The starting design is a nanobody modelled against a Cof subfamily protein of the haloacid dehalogenase superfamily, from Eubacteriales.

Target: MSVKLMALDVDGTLTDEEGKISPENANAVRAAAAGGVQVVLATGRPLQGVEAICSELGITGPLILVNGSLIVSGGEVWAETCLSAKDLQTVYRQGAAVGNISVMAFQPDIIRLWIPEDMDKQWISDVMDSFQLFKRAEVPTFQDLPLEQVNKVMLVGSEQSISRVFQTWPEEISHLATGRSYPYVGEINPPEANKGAALAYVCERLGLRAEEVLAMGDGETDLPMLEFAGSSVFIPRGCKVPEMPGRFAVVPKEECDRGVAWGAGRYLSIL

Starting nanobody: DVQLVESGGGLVQPGGSLRLSCAASESISSKYPLAWYRQGPGEQRELVAVIFSRGSTYYADSVKGRFTISRDNAKNMVYLLMSNLRPEDTAVYYCNRENHGPWGQGTQVTVSS

This is the structural model for those sequences.
């Protein structure tokens, strides 16, 4: 069965630890696309976070964004999972009530953010820039944050403030997926956000079967798509290799910075 | 591929000061944040301080006001100036690109009378 779609995680998979795409990975992506393989990014990043990569590498197909909460292709939203207005109101109130928390609502094209008056706006700007989240607009109060088309909420504040948000997390939003990517960053996602489910949706829409898919990733959020795909490559960036014997090809440690090229060479006949 | 090497640890009395250094194998320009972590005996590694690409800083509550992170891009160095050291600051200190890649050997700081 020939591979017709290559699904790639971005951070730590397509990019190295510095956010750079090795020449080998770039060449492999371009060669796959030139050979008629559909290249699909599957990432926690929003659209703005991948636009430069797509332009550089000539990636024009569907994108799985925000860990599966948003799927876009050709400028159109194919599928979207949003936090409900009721849940958003509770999340925003929780952030405001704790204090010293900036709240960011991720919409498909722009991030709307609220920064409490006593927080350092330059620090918030630096944090958001470090994640390459440049398309954003500040709102005057947390009540002005959007209640529609919000796929993710990000909280930025002191370690203590973020801890207090989750220590006092209201019961009515206990169903939301929460995470803490840094001591000063909290993330809130719809509970159904899933890269595997999103990849299955893309494949169904394109008329492709799992056996025609090569998926590559380096982290736990990638496992659902690695399990879905007929061929799967895991890039061990210091994470323990998942306990799924024979399911994944594992990139040798010395090849991790060119792991996409390694995996493409193993499974794509055109390379 | 940036390699980061820690140095400057040692034995110091309570209330003393140390400056830790982190040398990069290539330019550490303003592209990404750099951080110091520490790990005490039997403890998990914890974030101590971050310096962001445009110079903003973050400090863990336990060290705020006592530690200062800085960098010298011309020398490819990141520093952690530790003041008013306490026995609780005893740990191996690591420099990293905010939880990226393999951890180095670290540098031991021991605060003891």
């Amino acid at each position: 069965m020939s591979v017709k779609l290559m699904a790639l995680d971005v951070d730590g998979t397509l990019t190295d630890e510095e956010g750079k795409i090795s020449p080998e990975n770039a060449n492999a992506v371009r060669a796959a696309a030139a050979g008629g393989v559909q290249v699909v990014l599957a990432t926690g990043r929003p659209l703005q976070g991948v636009e430069a990569i797509c332009s550089e590498l000539g990636i024009t197909g569907p994108l799985i964004l925000v860990n599966g909460s948003l799927i876009v292709s050709g400028g159109e939203v194919w599928a979207e999972t949003c936090l409900s207005a009721k849940d958003l109101q509770t999340v925003y109130r929780q952030g405001a009530a704790v204090g010293n928390i900036s709240v960011m609502a991720f919409q498909p094209d722009i991030i709307r953010l609220w920064i409490p008056e006593d927080m350092d706006k330059q620090w918030i700007s630096d944090v958001m820039d470090s994640f390459q989240l440049f398309k954003r607009a500040e709102v005057p109060t947390f009540q002005d944050l959007p209640l529609e088309q919000v796929n993710k909420v990000m909280l930025v504040g002191s370690e203590q403030s973020i801890s207090r948000v989750f220590q006092t997390w209201p019961e009515e939003i206990s169903h939301l997926a929460t995470g803490r990517s840094y001591p000063y960053v909290g993330e809130i996602n719809p509970p159904e956000a899933n890269k595997g489910a999103a990849l299955a949706y893309v494949c169904e829409r394109l008329g492709l079967r799992a056996e025609e898919v090569l998926a590559m990733g380096d982290g736990e959020t990638d496992l659902p798509m690695l399990e879905f795909a007929g061929s799967s490559v895991f890039i061990p960036r210091g994470c323990k290799v998942p306990e799924m014997p024979g399911r994944f090809a594992v990139v040798p440690k010395e090849e991790c910075d060119r792991g996409v090229a390694w995996g493409a060479g193993r499974y794509l006949s055109i390379l | 591929d940036v390699q980061l090497v820690e140095s400057g640890g040692g034995l110091v009395q309570p209330g003393g000061s140390l400056r830790l250094s982190c040398a990069a194998s290539e330019s550490i320009s303003s592209k990404y944040p750099l951080a110091w972590y520490r790990q005490g005996p039997g403890e998990q590694r914890e974030l101590v301080a971050v310096i962001f690409s445009r110079g903003s800083t973050y400090y863990a509550d336990s060290v705020k006001g006592r530690f200062t992170i800085s960098r010298d891009n011309a020398k490819n160095m990141v520093y952690l100036l530790m003041s008013n050291l306490r026995p609780e600051d005893t740990a191996v200190y690591y420099c990293n690109r905010e939880n990226h890649g393999p951890w180095g050997q670290g540098t031991q700081v021991t605060v003891s009378s």

Numbering runs sequentially along each chain, not by an antibody scheme. The binder's CDR2 lies against a target helix bearing Trp123, Asp126 and Asp129. CDR3 reaches the target's acidic loop at Glu17 and Glu18, and also Tyr182 and Tyr184, while CDR1 touches Glu18 and Ser130. All structures and binding outcomes here are computed, with no experiment behind them.

Each variant mutates the incumbent, the best design so far, and is compared with it.

## Positions 52 and 101

Problem: What do Phe52→Tyr in CDR2 and Gly101→Asn in CDR3 do?

Solution: Predicted affinity decreases sharply, and the variant cannot be placed reliably. Phe52 ordinarily nestles among the target's Trp123, Asp126, Val127 and Tyr184, while Gly101's backbone hydrogen-bonds to Glu17. Either added group might crowd its site. The incumbent stays.

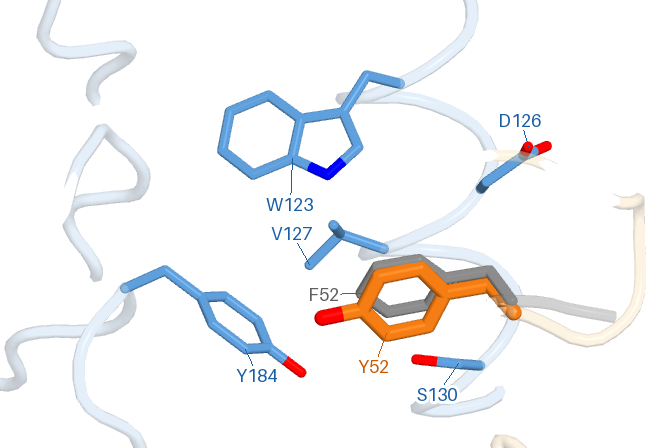
Phe52→Tyr, overlaid on the earlier pose near Trp123, Val127 and Tyr184, with the old side chain gray, the new orange and target residues blue. Dashes in these pictures mark polar contacts in a single prediction; only those that persist from model to model count as bonds in the text.

## Positions 58 and 98

Problem: How does Tyr58→Phe in CDR2 fare with Glu98→Leu in CDR3?

Solution: Predicted binding is improved, and both carry forward. Residue 58 trades the target's Trp123 for Glu159 and Pro183, keeping Tyr184. Leu98 still rests on Tyr182 but lacks glutamate's hydrogen bond to Tyr184. Less polar side chains may suit these rings, though the binder's Thr57 and Asp61 also gain contacts.

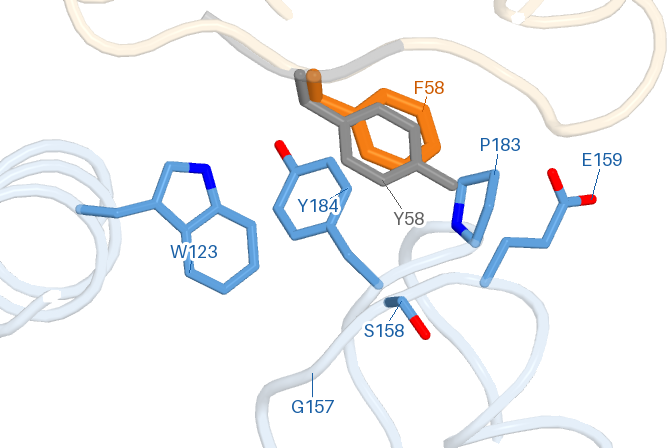
Tyr58→Phe with Trp123, Glu159, Pro183 and Tyr184.

## Positions 56 and 100

Problem: What follows from Ser56→Thr in CDR2 and His100→Tyr in CDR3?

Solution: Predicted affinity increases, making this the incumbent. Thr56 preserves serine's hydrogen bond to the target's Asp126 and extends its packing to Gln122. Tyr100 lies against Glu17, which histidine only grazed. Fuller packing at either site could explain the gain.

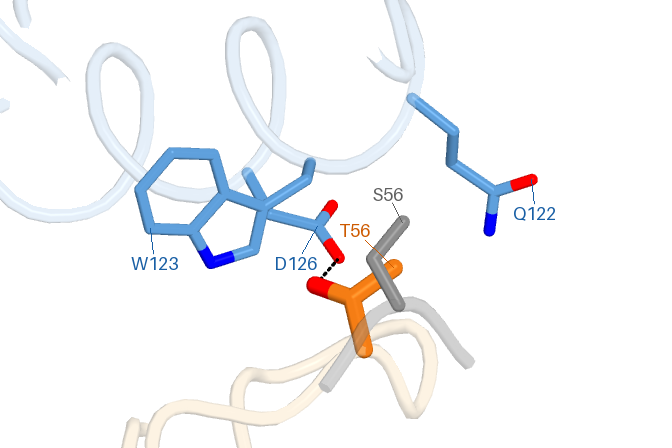
Ser56→Thr with Gln122, Trp123 and Asp126.

## Positions 32, 34 and 99

Problem: What happens with Tyr32→Arg and Leu34→Met in CDR1, plus Asn99→Lys in CDR3?

Solution: The result is a predicted gain, and all three are kept. Arg32 hydrogen-bonds to the target's Glu17 backbone, whereas tyrosine only brushed Glu18. Lys99 gives up asparagine's hydrogen bond and packing with Tyr182, and residue 34 has no lasting contact either way. Added positive charge may suit this acidic site, but no mutation is isolated.

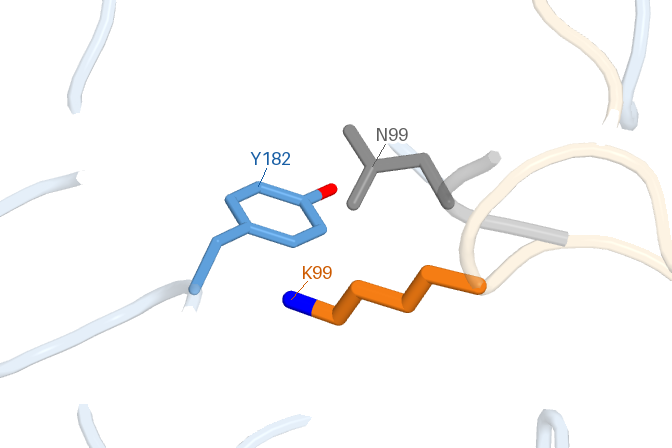
Asn99→Lys with Tyr182.

## Positions 54 and 97

Problem: How do Arg54→Gly in CDR2 and Arg97→Lys in CDR3 affect the design?

Solution: Predicted binding is essentially unchanged, so the incumbent stands. Arg54's salt bridges to the target's Asp126 and Asp129 vanish, as does its closeness to the like-charged Arg136. The backbones of Gly54 and Thr56 hydrogen-bond to Asp126, perhaps compensating. Lys97 keeps the salt bridge to Glu18 but not to Glu17.

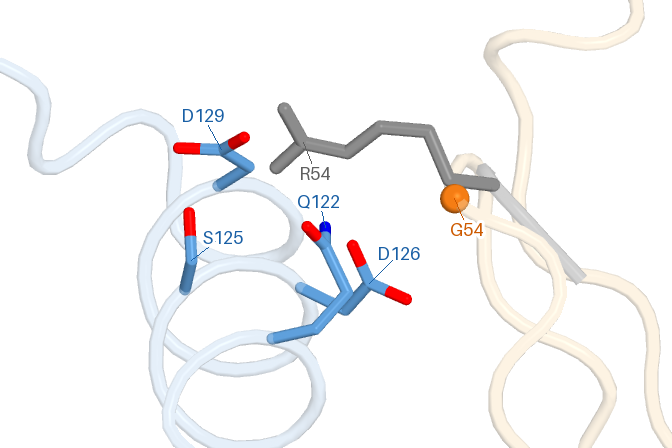
Arg54→Gly with Gln122, Ser125, Asp126 and Asp129.

## Positions 32 and 58

Problem: What comes of Arg32→Lys with Phe58→Leu?

Solution: The pair is predicted to be strongly deleterious and is dropped. No dependable pose emerges. Leucine may cover the target's Pro183 and Tyr184 less well than a flat ring, or lysine may miss Arg32's hydrogen bond to the Glu17 backbone.

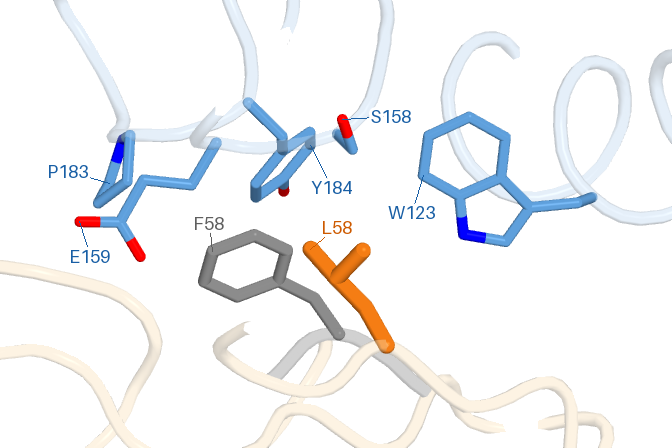
Phe58→Leu with Glu159, Pro183 and Tyr184.

## Positions 52 and 98

Problem: What is the effect of Phe52→Ile and Leu98→Val?

Solution: A large predicted loss leaves the incumbent in place. The model cannot settle on a binding mode. Both replacements are hydrophobic but smaller and β-branched, so they may fill Phe52's niche by the target's Trp123 and Val127 poorly, or fall short of Leu98's partner, Tyr182.

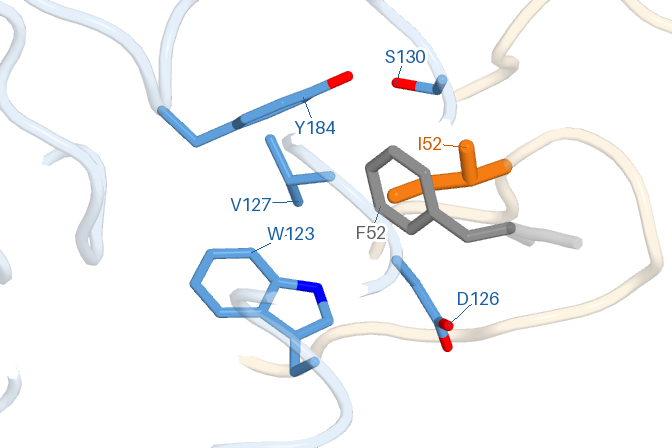
Phe52→Ile with Trp123, Val127 and Tyr184.

## Positions 53 and 54

Problem: How does CDR2 respond to Ser53→Asn and Arg54→Asn?

Solution: Predicted binding is greatly reduced, the pose is uncertain, and neither is kept. Ser53 only skims the target's Asp126. Arg54's lost salt bridges seem an incomplete explanation, since the glycine variant managed without them. Asparagine at either position may disturb the loop.

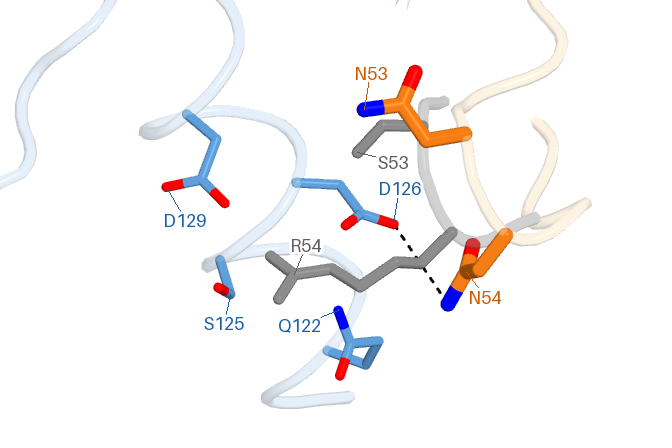
Ser53→Asn and Arg54→Asn with Ser125, Asp126 and Asp129.

## Positions 56 and 57

Problem: What do Thr56→Ala and Thr57→Asp do in CDR2?

Solution: Predicted affinity decreases steeply, and the incumbent remains. Ala56 loses the target's Gln122 and hydrogen-bonds to Asp126 only through its backbone. Asp57 retains the backbone bond to Trp123 but brings negative charge toward an acidic helix. The missing hydroxyl or the added charge could be responsible.

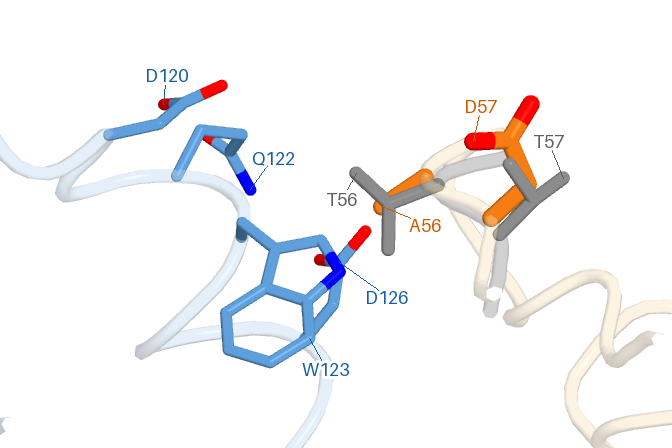
Thr56→Ala and Thr57→Asp with Asp120, Gln122, Trp123 and Asp126.

## Positions 53 and 56

Problem: How does Ser53→Arg fare alongside Thr56→Val?

Solution: This variant shows a large predicted loss, has no trustworthy pose, and is set aside. Valine mimics threonine's shape but lacks the hydroxyl that bonds to the target's Asp126. Arginine, though opposite in charge to that aspartate, may be too bulky for Ser53's place.

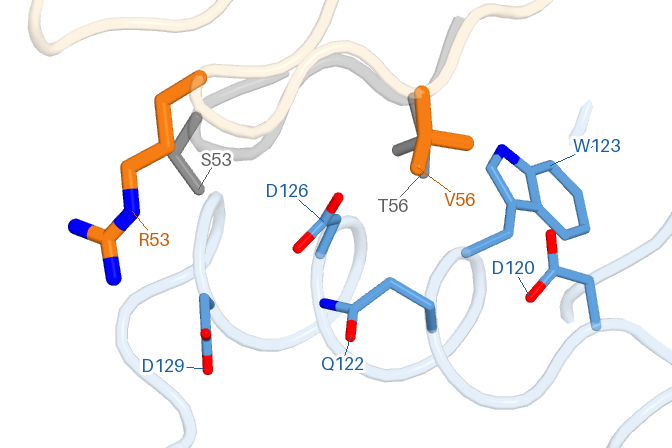
Ser53→Arg and Thr56→Val with Trp123, Asp126 and Asp129.

## Positions 58 and 100

Problem: What happens when Phe58→Tyr and Tyr100→His restore two starting residues?

Solution: The combination is predicted to be roughly neutral, and the incumbent holds. Tyr58 packs as phenylalanine did and adds a hydrogen bond to the target's Glu159, while His100 only grazes Glu17 and Arg237. The effects may cancel, or the earlier gains may owe more to Leu98 and Thr56.

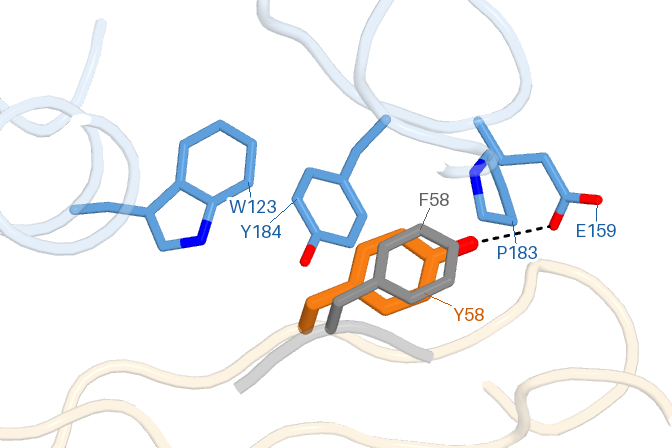
Phe58→Tyr with Glu159, Pro183 and Tyr184.

## Positions 53 and 98

Problem: What results from Ser53→Tyr and Leu98→Gln?

Solution: Predicted binding is reduced, so neither carries forward. Tyr53 loses serine's light touch on the target's Asp126. Gln98 stays against Tyr182 and hydrogen-bonds to Tyr184, as the starting glutamate did. That bond may not repay burying a polar group, or Tyr53 may fit poorly.

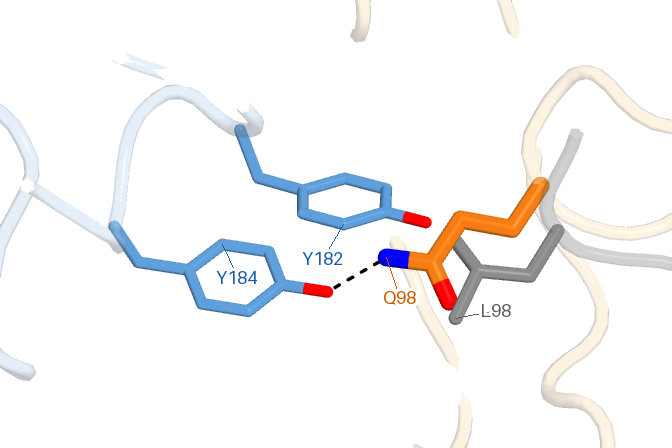
Leu98→Gln with Tyr182 and Tyr184.

## Positions 54, 55 and 100

Problem: What follows from Arg54→Lys, Gly55→Tyr and Tyr100→Lys?

Solution: Predicted affinity decreases markedly, and the variant is discarded. Neither Lys54 nor Tyr55 holds onto the target, Phe52 loses Trp123, and Thr56 loses Gln122. Lys100 touches the target's Cys239 instead of Glu17. The binder appears to shift, perhaps because the CDR2 turn needs glycine's flexibility at 55.

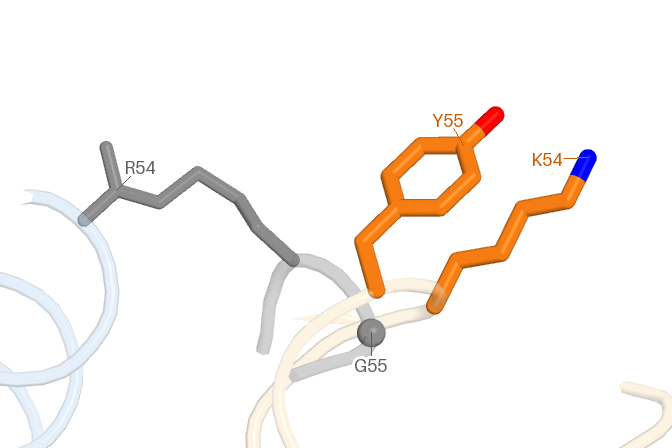
Arg54→Lys and Gly55→Tyr, with the old binder overlaid on the new pose and no target residue near enough to draw.

## Positions 32, 54 and 58

Problem: How do Arg32→Phe, Arg54→Lys and Phe58→Leu fare together?

Solution: They are predicted to be highly deleterious, and the incumbent is retained. Without a credible pose, the cause is unclear. Phe32's side chain cannot hydrogen-bond to the target's Glu17, and Lys54 and Leu58 each appeared in an earlier large predicted loss.

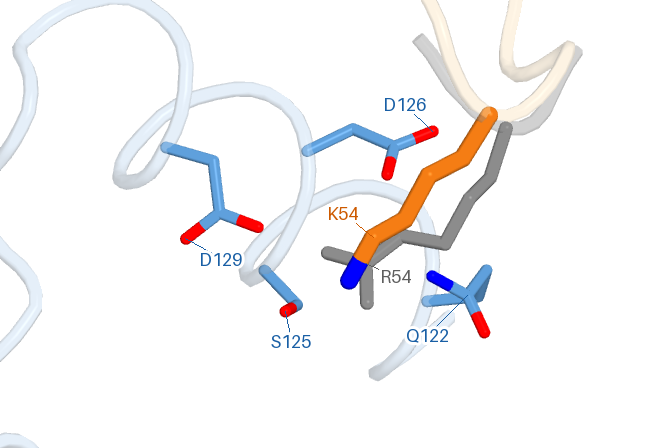
Arg54→Lys, overlaid on the earlier pose near Ser125, Asp126 and Asp129.

## Positions 54 and 58

Problem: What is the effect of Arg54→Phe with Phe58→Tyr?

Solution: Predicted binding is much reduced, and both are rejected. Phe54 leans on the target's Gln122 and Asp126 without arginine's polar bonds. Tyr58 again hydrogen-bonds to Glu159 and was tolerated before, so suspicion falls on Phe54, whose ring may shield the aspartate without offering it a partner.

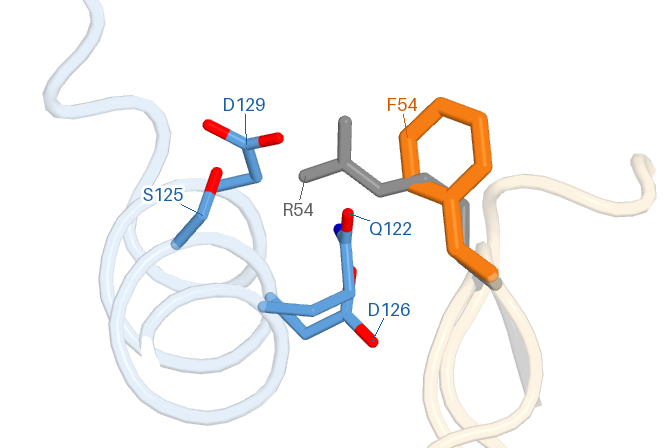
Arg54→Phe with Gln122, Ser125, Asp126 and Asp129.

## What the target wants

The best design carries Tyr32→Arg, Leu34→Met, Ser56→Thr, Tyr58→Phe, Glu98→Leu, Asn99→Lys and His100→Tyr. Its interface is modelled confidently, and its predicted binding is far better than the start's.

Final nanobody: DVQLVESGGGLVQPGGSLRLSCAASESISSKRPMAWYRQGPGEQRELVAVIFSRGTTFYADSVKGRFTISRDNAKNMVYLLMSNLRPEDTAVYYCNRLKYGPWGQGTQVTVSS

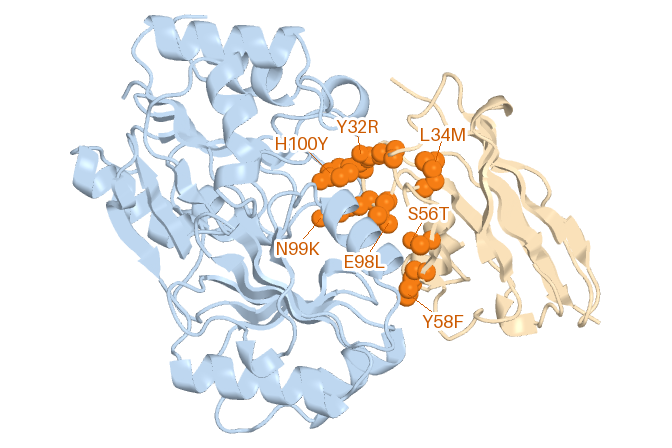
The final complex, with the target pale blue, the binder pale orange and side chains that differ from the start as orange spheres.

The predictions favor a binder whose CDR2 grips the target's Trp123 helix and Pro183–Tyr184 loop. That means phenylalanine at binder position 52, threonine at 56 with its hydroxyl on Asp126, and an aromatic ring, phenylalanine or tyrosine, at 58. Arginine at 54 pairs with Asp126 and Asp129, though a glycine variant does about as well.

Elsewhere, they favor leucine at 98 against the target's Tyr182, and arginine at 32 and a positive side chain at 97 facing Glu17 and Glu18. Tyrosine at 100 adds packing but seems replaceable by histidine.

The predictions disfavor variants with larger residues at 53, 55 or 101, tyrosine or isoleucine at 52, asparagine, lysine or phenylalanine at 54, no hydroxyl at 56, aspartate at 57, or leucine at 58. These mutations always came with others, so each warning is an inference.